# Designing a minibinder for a phage head-tail connector protein

The target was the phage gp6-like head-tail connector protein from unclassified Muribaculaceae.

Target sequence: MTDLERLRQQCRIDFEDPATDSLLLSLQRQGEAFVLSRVNRTREELVEIGGGEWPEDLRLAVLVFVADHYANPEGRERPNLTLEYLVRPYQRLTV

Starting binder sequence: MEKLLKTLKRLIDHLKEQGEEGAEDTLQAIRFLLSFIKDEAEDNPDVQYYIDKFFDMYDTGNYTFEEILDVLDKIVDELEN

Co-folded model of the target and the binder:
């Protein structure tokens, strides 16, 4: 199952629609940027940590981001604490 | 699989700490994670069954907090056996 298929299933999208798929892919890019900003690391560092691809926890965090923003396009009143929980172990320590 | 199971246990612990009122965000993350686990556990019909049961409960909203936690505990049990 592809990540796009997972997103459609989670967001209850019953059939393929190019406009909706384009929105989901745009949100995926935004989710990746969010994760990179929160962990304060480069894409190359994340691939290295994950052994050739992003760690599963961070890949999960991107999917959570996309579903959350698809359901709440205007934004939410409180932060998504689960999303923060997923990214926290990968944050760069500043010494 | 070990990494996915570790993450699942962390999310279940988080879910139990939040309680029913805070559960929706964590259950959403768990649903994505179980989709990955289902792909890796193709040869385990008991895992497939309980993950599909979770999907039905979550997707229809037809569950109590205790019921969906019980299913999650069973998934962990099957993955550890």
């Amino acid at each position: 199952m592809t990540d796009l298929e997972r997103l459609r299933q989670q967001c209850r999208i019953d059939f393929e629609d190019p406009a909706t798929d384009s929105l989901l892919l745009s949100l995926q890019r935004q989710g990746e940027a969010f994760v990179l900003s929160r962990v304060n690391r480069t894409r190359e560092e994340l691939v290295e940590i994950g052994g050739g691809e992003w760690p599963e926890d961070l890949r999960l965090a991107v999917l959570v981001f996309v579903a959350d923003h698809y359901a709440n396009p205007e934004g939410r009143e409180r932060p998504n604490l689960t999303l923060e929980y997923l990214v926290r172990p990968y944050q760069r320590l500043t010494v | 699989m070990e990494k996915l199971l570790k993450t699942l246990k962390r999310l279940i612990d988080h879910l139990k700490e939040q309680g029913e009122e805070g559960a929706e965000d964590t259950l959403q993350a768990i649903r994505f994670l179980l989709s990955f686990i289902k792909d890796e556990a193709e040869d385990n019909p008991d895992v497939q069954y309980y993950i599909d049961k979770f999907f039905d409960m979550y997707d229809t909203g037809n569950y109590t907090f205790e019921e969906i936690l019980d299913v999650l505990d069973k998934i962990v049990d099957e993955l550890e056996n």

All structures and binding effects described here were predicted by computation, and none was measured.

## Helices 1 and 2

The predicted interaction between the target and the L11A+Q28K+R31K+D39E variant suffered greatly, and the starting design remained the template. In that design, L11 lay against target L86, Q28 and R31 met target Q10, and D39 held target M1 and R6. The variant could not be placed reliably on the target, and no single change could be blamed.

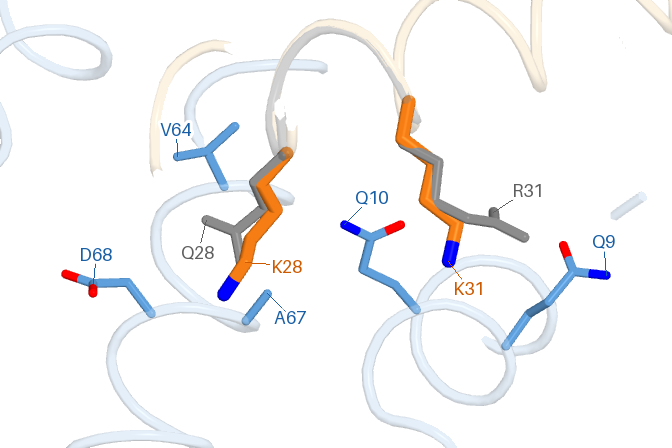
Q28K and R31K are overlaid on the template's pose near target Q9 and Q10, with old side chains gray, new ones orange and target residues blue. Only one of the repeated predictions is pictured each time, with dashes for its possible hydrogen bonds; the discussion ignores those that don't recur across predictions.

Due to L4N+T7H+R10E+A29V, the modelled interaction was undermined, and the template was kept. Binder V29 settled against target V64, T82 and L86, and H7 preserved a hydrogen bond to target D57. However, N4 only grazed target E56, and E10 lost the arginine's salt bridge to target D57 and hydrogen bonds to target Y85. These losses probably outweighed the added packing.

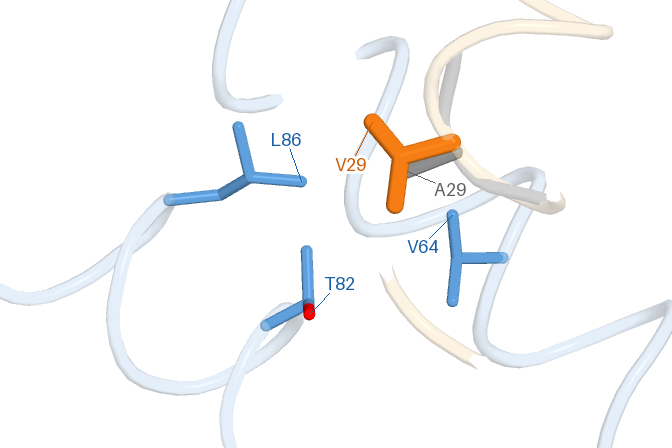
A29V is shown with target V64, T82 and L86.

The T7I mutant was expected to bind about as avidly as the template and was not retained. This helix 1 position exchanged a hydrogen bond to target D57 for packing against target E56 and D57, apparently an even trade.

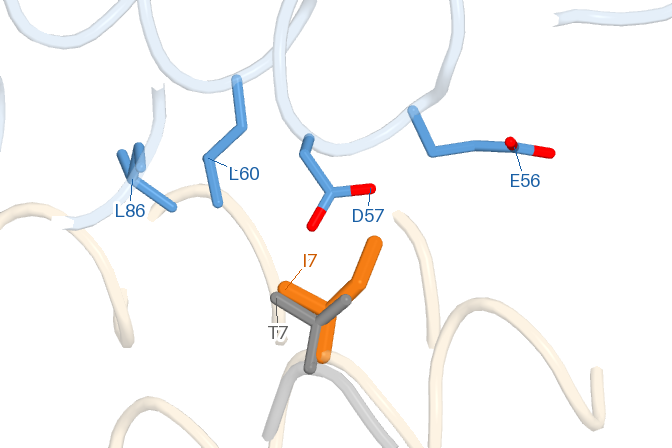
T7I is shown with target E56, D57, L60 and L86.

With F36M+D59E, the binder was predicted to hold the target much as before, so the template stood. On helix 2, methionine still touched target R6 but lost the ring's contacts with target R59 and L63. On helix 3, E59 kept its main-chain hydrogen bond to target R12, and Y58 gained a bond to target Q10. The aromatic ring therefore seemed dispensable.

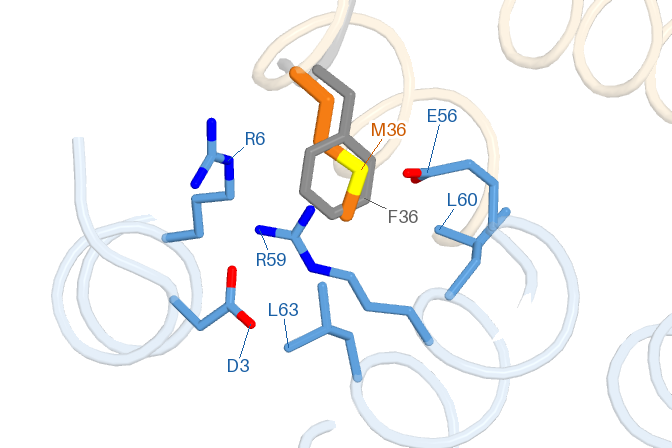
F36M is shown with target R6, E56, R59 and L63.

The binder bearing K6R performed like the template in the predictions and was set aside. Neither basic side chain at this helix 1 position made lasting contact with the target.

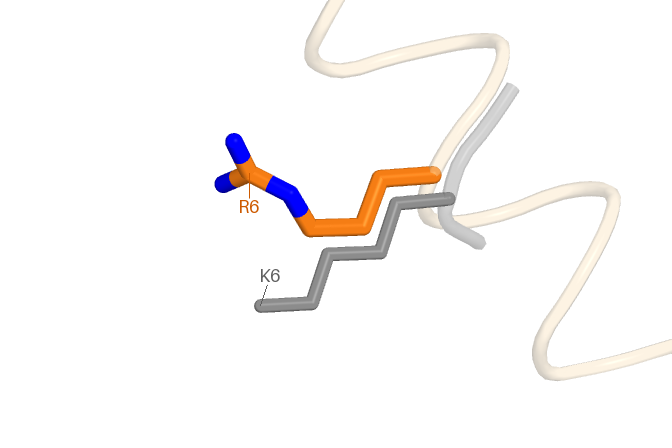
K6R is shown with no target residue close enough to draw.

With R10K+R31Y in the binder, the computed complex was less stable, and neither change was kept. Binder K10 retained the salt bridge to target D57 but lost the side-chain hydrogen bond to the backbone of target Y85. Y31 added a bond to target Q9, and binder Y58 and D59 also gained contacts. Arginine's branched tip can bridge partners more readily than lysine's amine, which may explain the decline, although the tyrosine could have contributed.

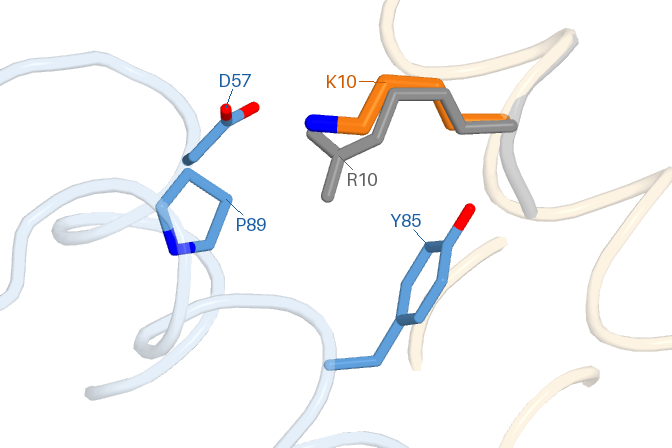
R10K is shown with target D57, Y85 and P89.

The predicted interaction between the target and the T26D variant benefited, and this variant became the template. Near the start of helix 2, aspartate made the same hydrogen bonds and packing with target T82 as threonine had. A carboxylate is a strong hydrogen-bond acceptor, but the contacts alone did not explain the gain.

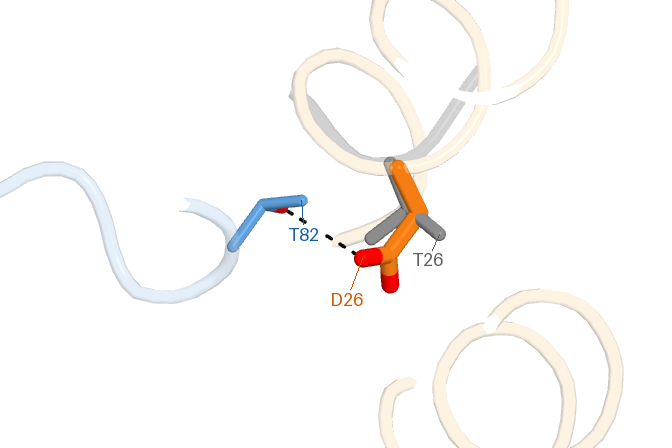
T26D is shown with target T82.

When T7I was tried on the new template, the modelled interaction was essentially undisturbed, and threonine stayed. Isoleucine again gave up the hydrogen bond to target D57 while resting against target E56 and D57, suggesting that this bond was replaceable.

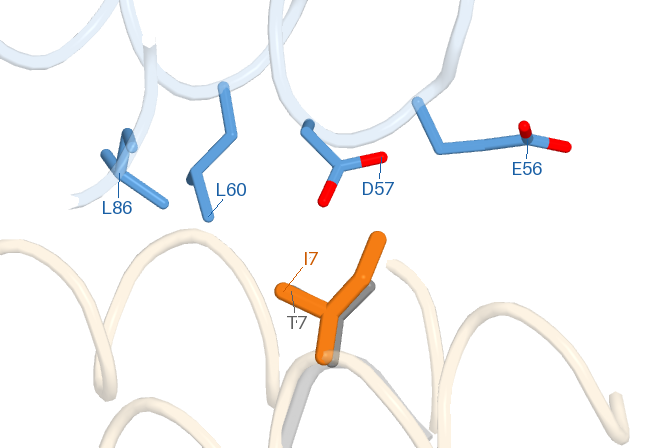
T7I is shown with target E56, D57, L60 and L86.

## The middle and end of helix 2

The T7Y+F32S mutant was expected to bind far less avidly than the template and was discarded. No dependable arrangement of the complex emerged. Binder T7 had bonded to target D57, while F32 had filled a largely hydrophobic patch formed by target L7, L60, L63, V64 and A67, with R6 and Q10 alongside. A small, polar serine would probably leave that patch unfilled, though the bulky tyrosine might also have interfered.

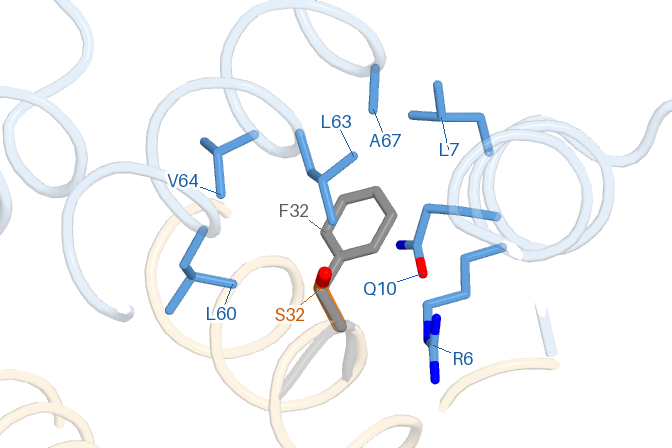
F32S is overlaid on the template's pose among target L7, L60, L63, V64 and A67.

With D39F, the binder was predicted to hold the target much more loosely, and aspartate was retained. Binder D39 had formed a salt bridge with target R6 and a hydrogen bond to the backbone of target M1. A phenyl ring can supply neither, which probably explains why the variant found no well-defined binding position.

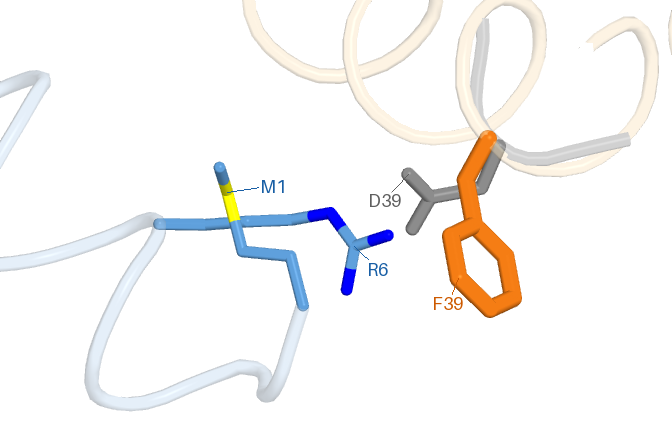
D39F is overlaid on the template's pose beside target M1 and R6.

## Helices 1 and 2 along the target's helical face

The binder bearing H14F performed like the template in the predictions and was not adopted. Either ring on helix 1 rested against target L81 and Y85, so histidine's polarity seemed unnecessary. Elsewhere, binder R10 lost its main-chain bond to target Y85 and binder E40 approached the like-charged target E56, with little net effect.

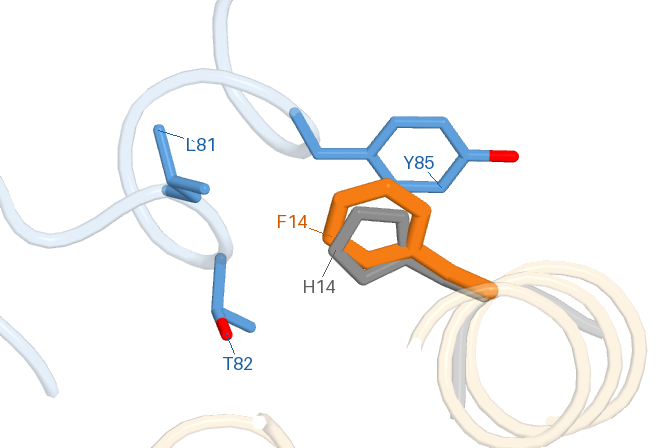
H14F is shown with target L81, T82 and Y85.

Once the binder acquired Q28V+F36R, the computed complex was far more stable, and this variant became the template. Binder V28 lay against target Q10, as glutamine had. R36 kept contact with target R6, gave up L63 and formed a salt bridge with target E56, despite lying near the positive target R59. Binder A29 also gained contact with target L60, while R31 stopped leaning on target Q10. The salt bridge was a plausible source of the gain, but neither change was tested alone.

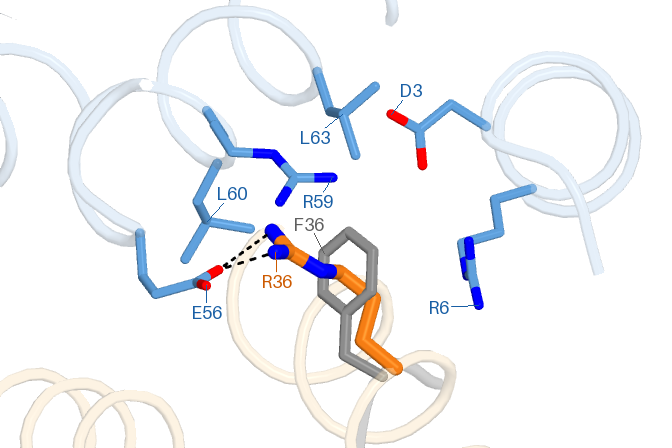
F36R is shown with target R6, E56, R59 and L63.

The predicted interaction between the target and the K3T+R31L variant suffered severely, so the template was kept. Binder K3 had hydrogen-bonded to the backbone of target G50, and R31 to target Q9. Threonine is probably too short for the first bond, and leucine's side chain cannot make the second. The variant's placement was too uncertain to show which mattered more.

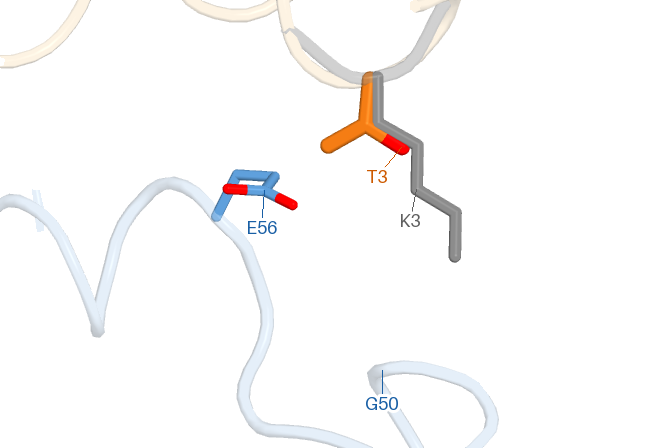
K3T is overlaid on the template's pose near target G50 and E56.

## Helix 4

L72A left the modelled interaction largely undisturbed and was not carried forward. Neither residue at this helix 4 position engaged the target consistently. Binder R31 lost its hydrogen bond to target Q9 at no evident cost, suggesting that this bond alone was not essential.

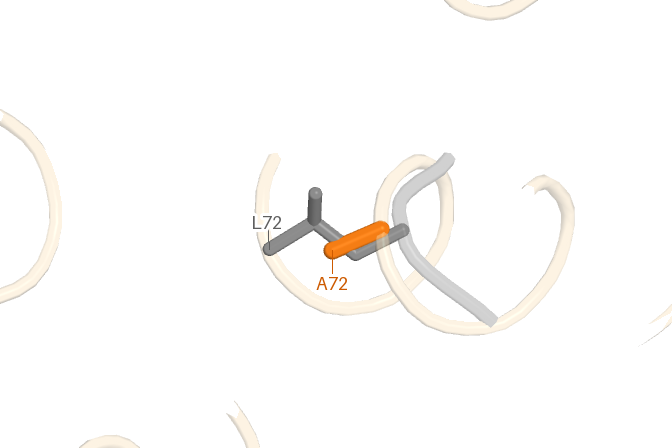
L72A is shown with no target residue close enough to draw.

## The turn between helices 1 and 2 and the adjoining surfaces

The H14F+Q18R+E20P+F32L mutant was expected to bind more avidly than the template and replaced it. Binder F14 kept histidine's contacts, while R18 hydrogen-bonded to target T82, where glutamine had only brushed target L81. P20 stayed clear of the target, though proline can favor the start of a helix. L32 covered less of the hydrophobic patch but still reached target L63 and V64. Since H14F alone had been neutral earlier, the gain probably involved the other changes, whose effects were not separated.

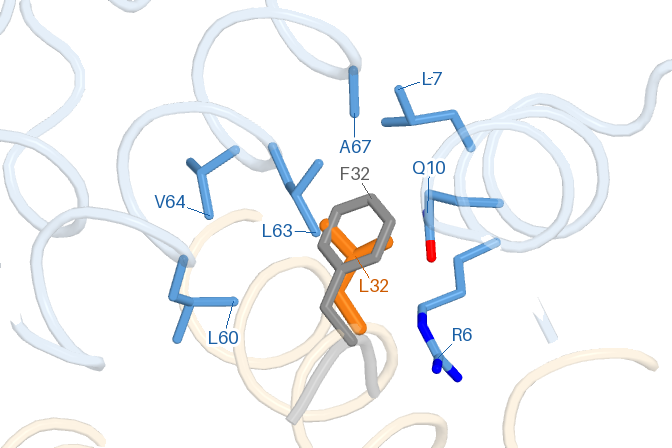
F32L is shown with target R6, Q10, L60, L63 and V64.

With S35W, the binder was predicted to hold the target far more loosely, and serine stayed. Binder S35, on helix 2, had hydrogen-bonded to target R6 through both its side chain and its backbone. Tryptophan spread across target M1, R6 and Q9 but made neither bond, and binder R36 came close to the like-charged target R6. A larger contact surface apparently could not replace a close polar fit.

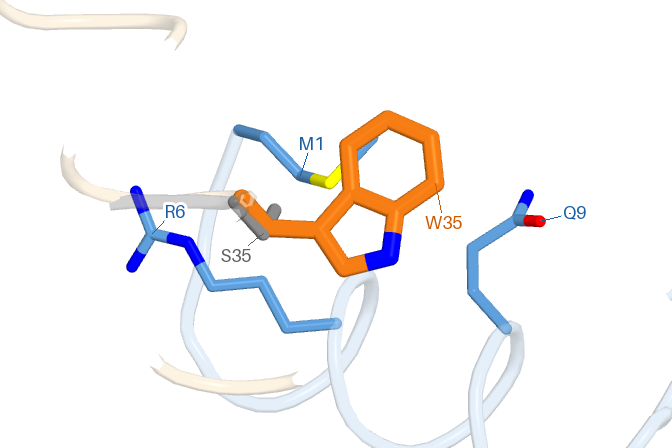
S35W is shown with target M1, R6 and Q9.

The binder bearing D26E underperformed the template in the predictions and was dropped. Glutamate preserved the hydrogen bonds to target T82, but binder R18 lost its own bond to that residue. The extra methylene may have disturbed the arrangement around this shared partner.

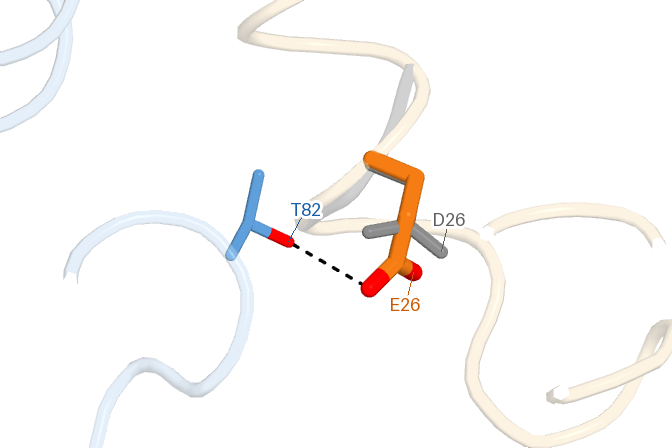
D26E is shown with target T82.

With R10E in the binder, the computed complex was less stable, and arginine was kept. The salt bridge with target D57 gave way to a close approach of like charges, and the hydrogen bonds to target Y85 vanished. Binder L11 and F14 also lost contact with target L86 and L81, respectively. Charge repulsion probably loosened this stretch of helix 1.

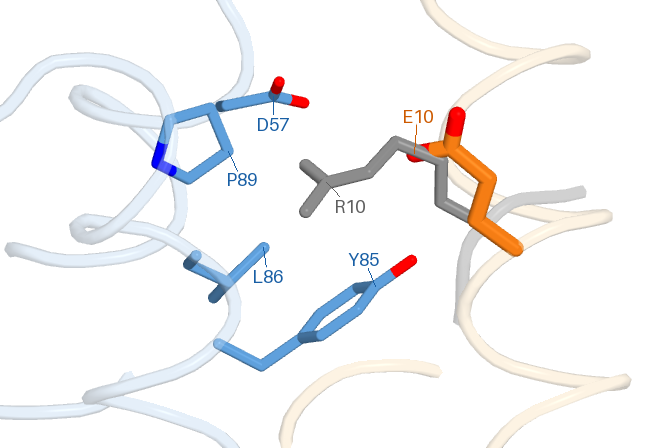
R10E is shown with target D57, Y85, L86 and P89.

## The complete interface

The best design carried H14F, Q18R, E20P, T26D, Q28V, F32L and F36R, and it was predicted to bind far better than the starting design.

Final binder sequence: MEKLLKTLKRLIDFLKERGPEGAEDDLVAIRLLLSRIKDEAEDNPDVQYYIDKFFDMYDTGNYTFEEILDVLDKIVDELEN

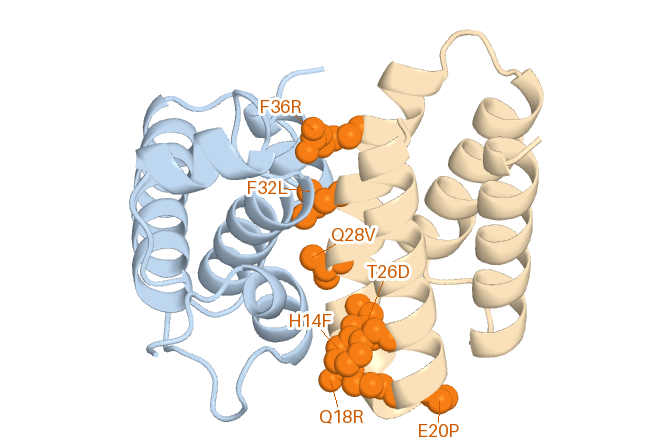
The final complex is shown with the target pale blue, the binder pale orange and the side chains that differ from the start as orange spheres.

On helix 1 of the binder, the predictions favored arginine at position 10, linking target D57 and Y85, with L11 and a ring at position 14 covering target L86, L81 and Y85. Position 7 accepted threonine or isoleucine. Target T82 was best served by aspartate at binder position 26, joined by R18.

On helix 2, they favored leucine or phenylalanine at position 32 against target L63 and V64, with L33 against target L60. Target R6 called for a small hydrogen-bonding residue at binder position 35 and aspartate at 39. Arginine at 36, paired with target E56, was favored in company with V28.

The predictions argued against an acid at binder position 10, the longer glutamate at 26, and bulky aromatics at 35 or 39. Serine at 32 and the replacement of K3 or R31 also warranted caution, although these were only tested alongside other changes.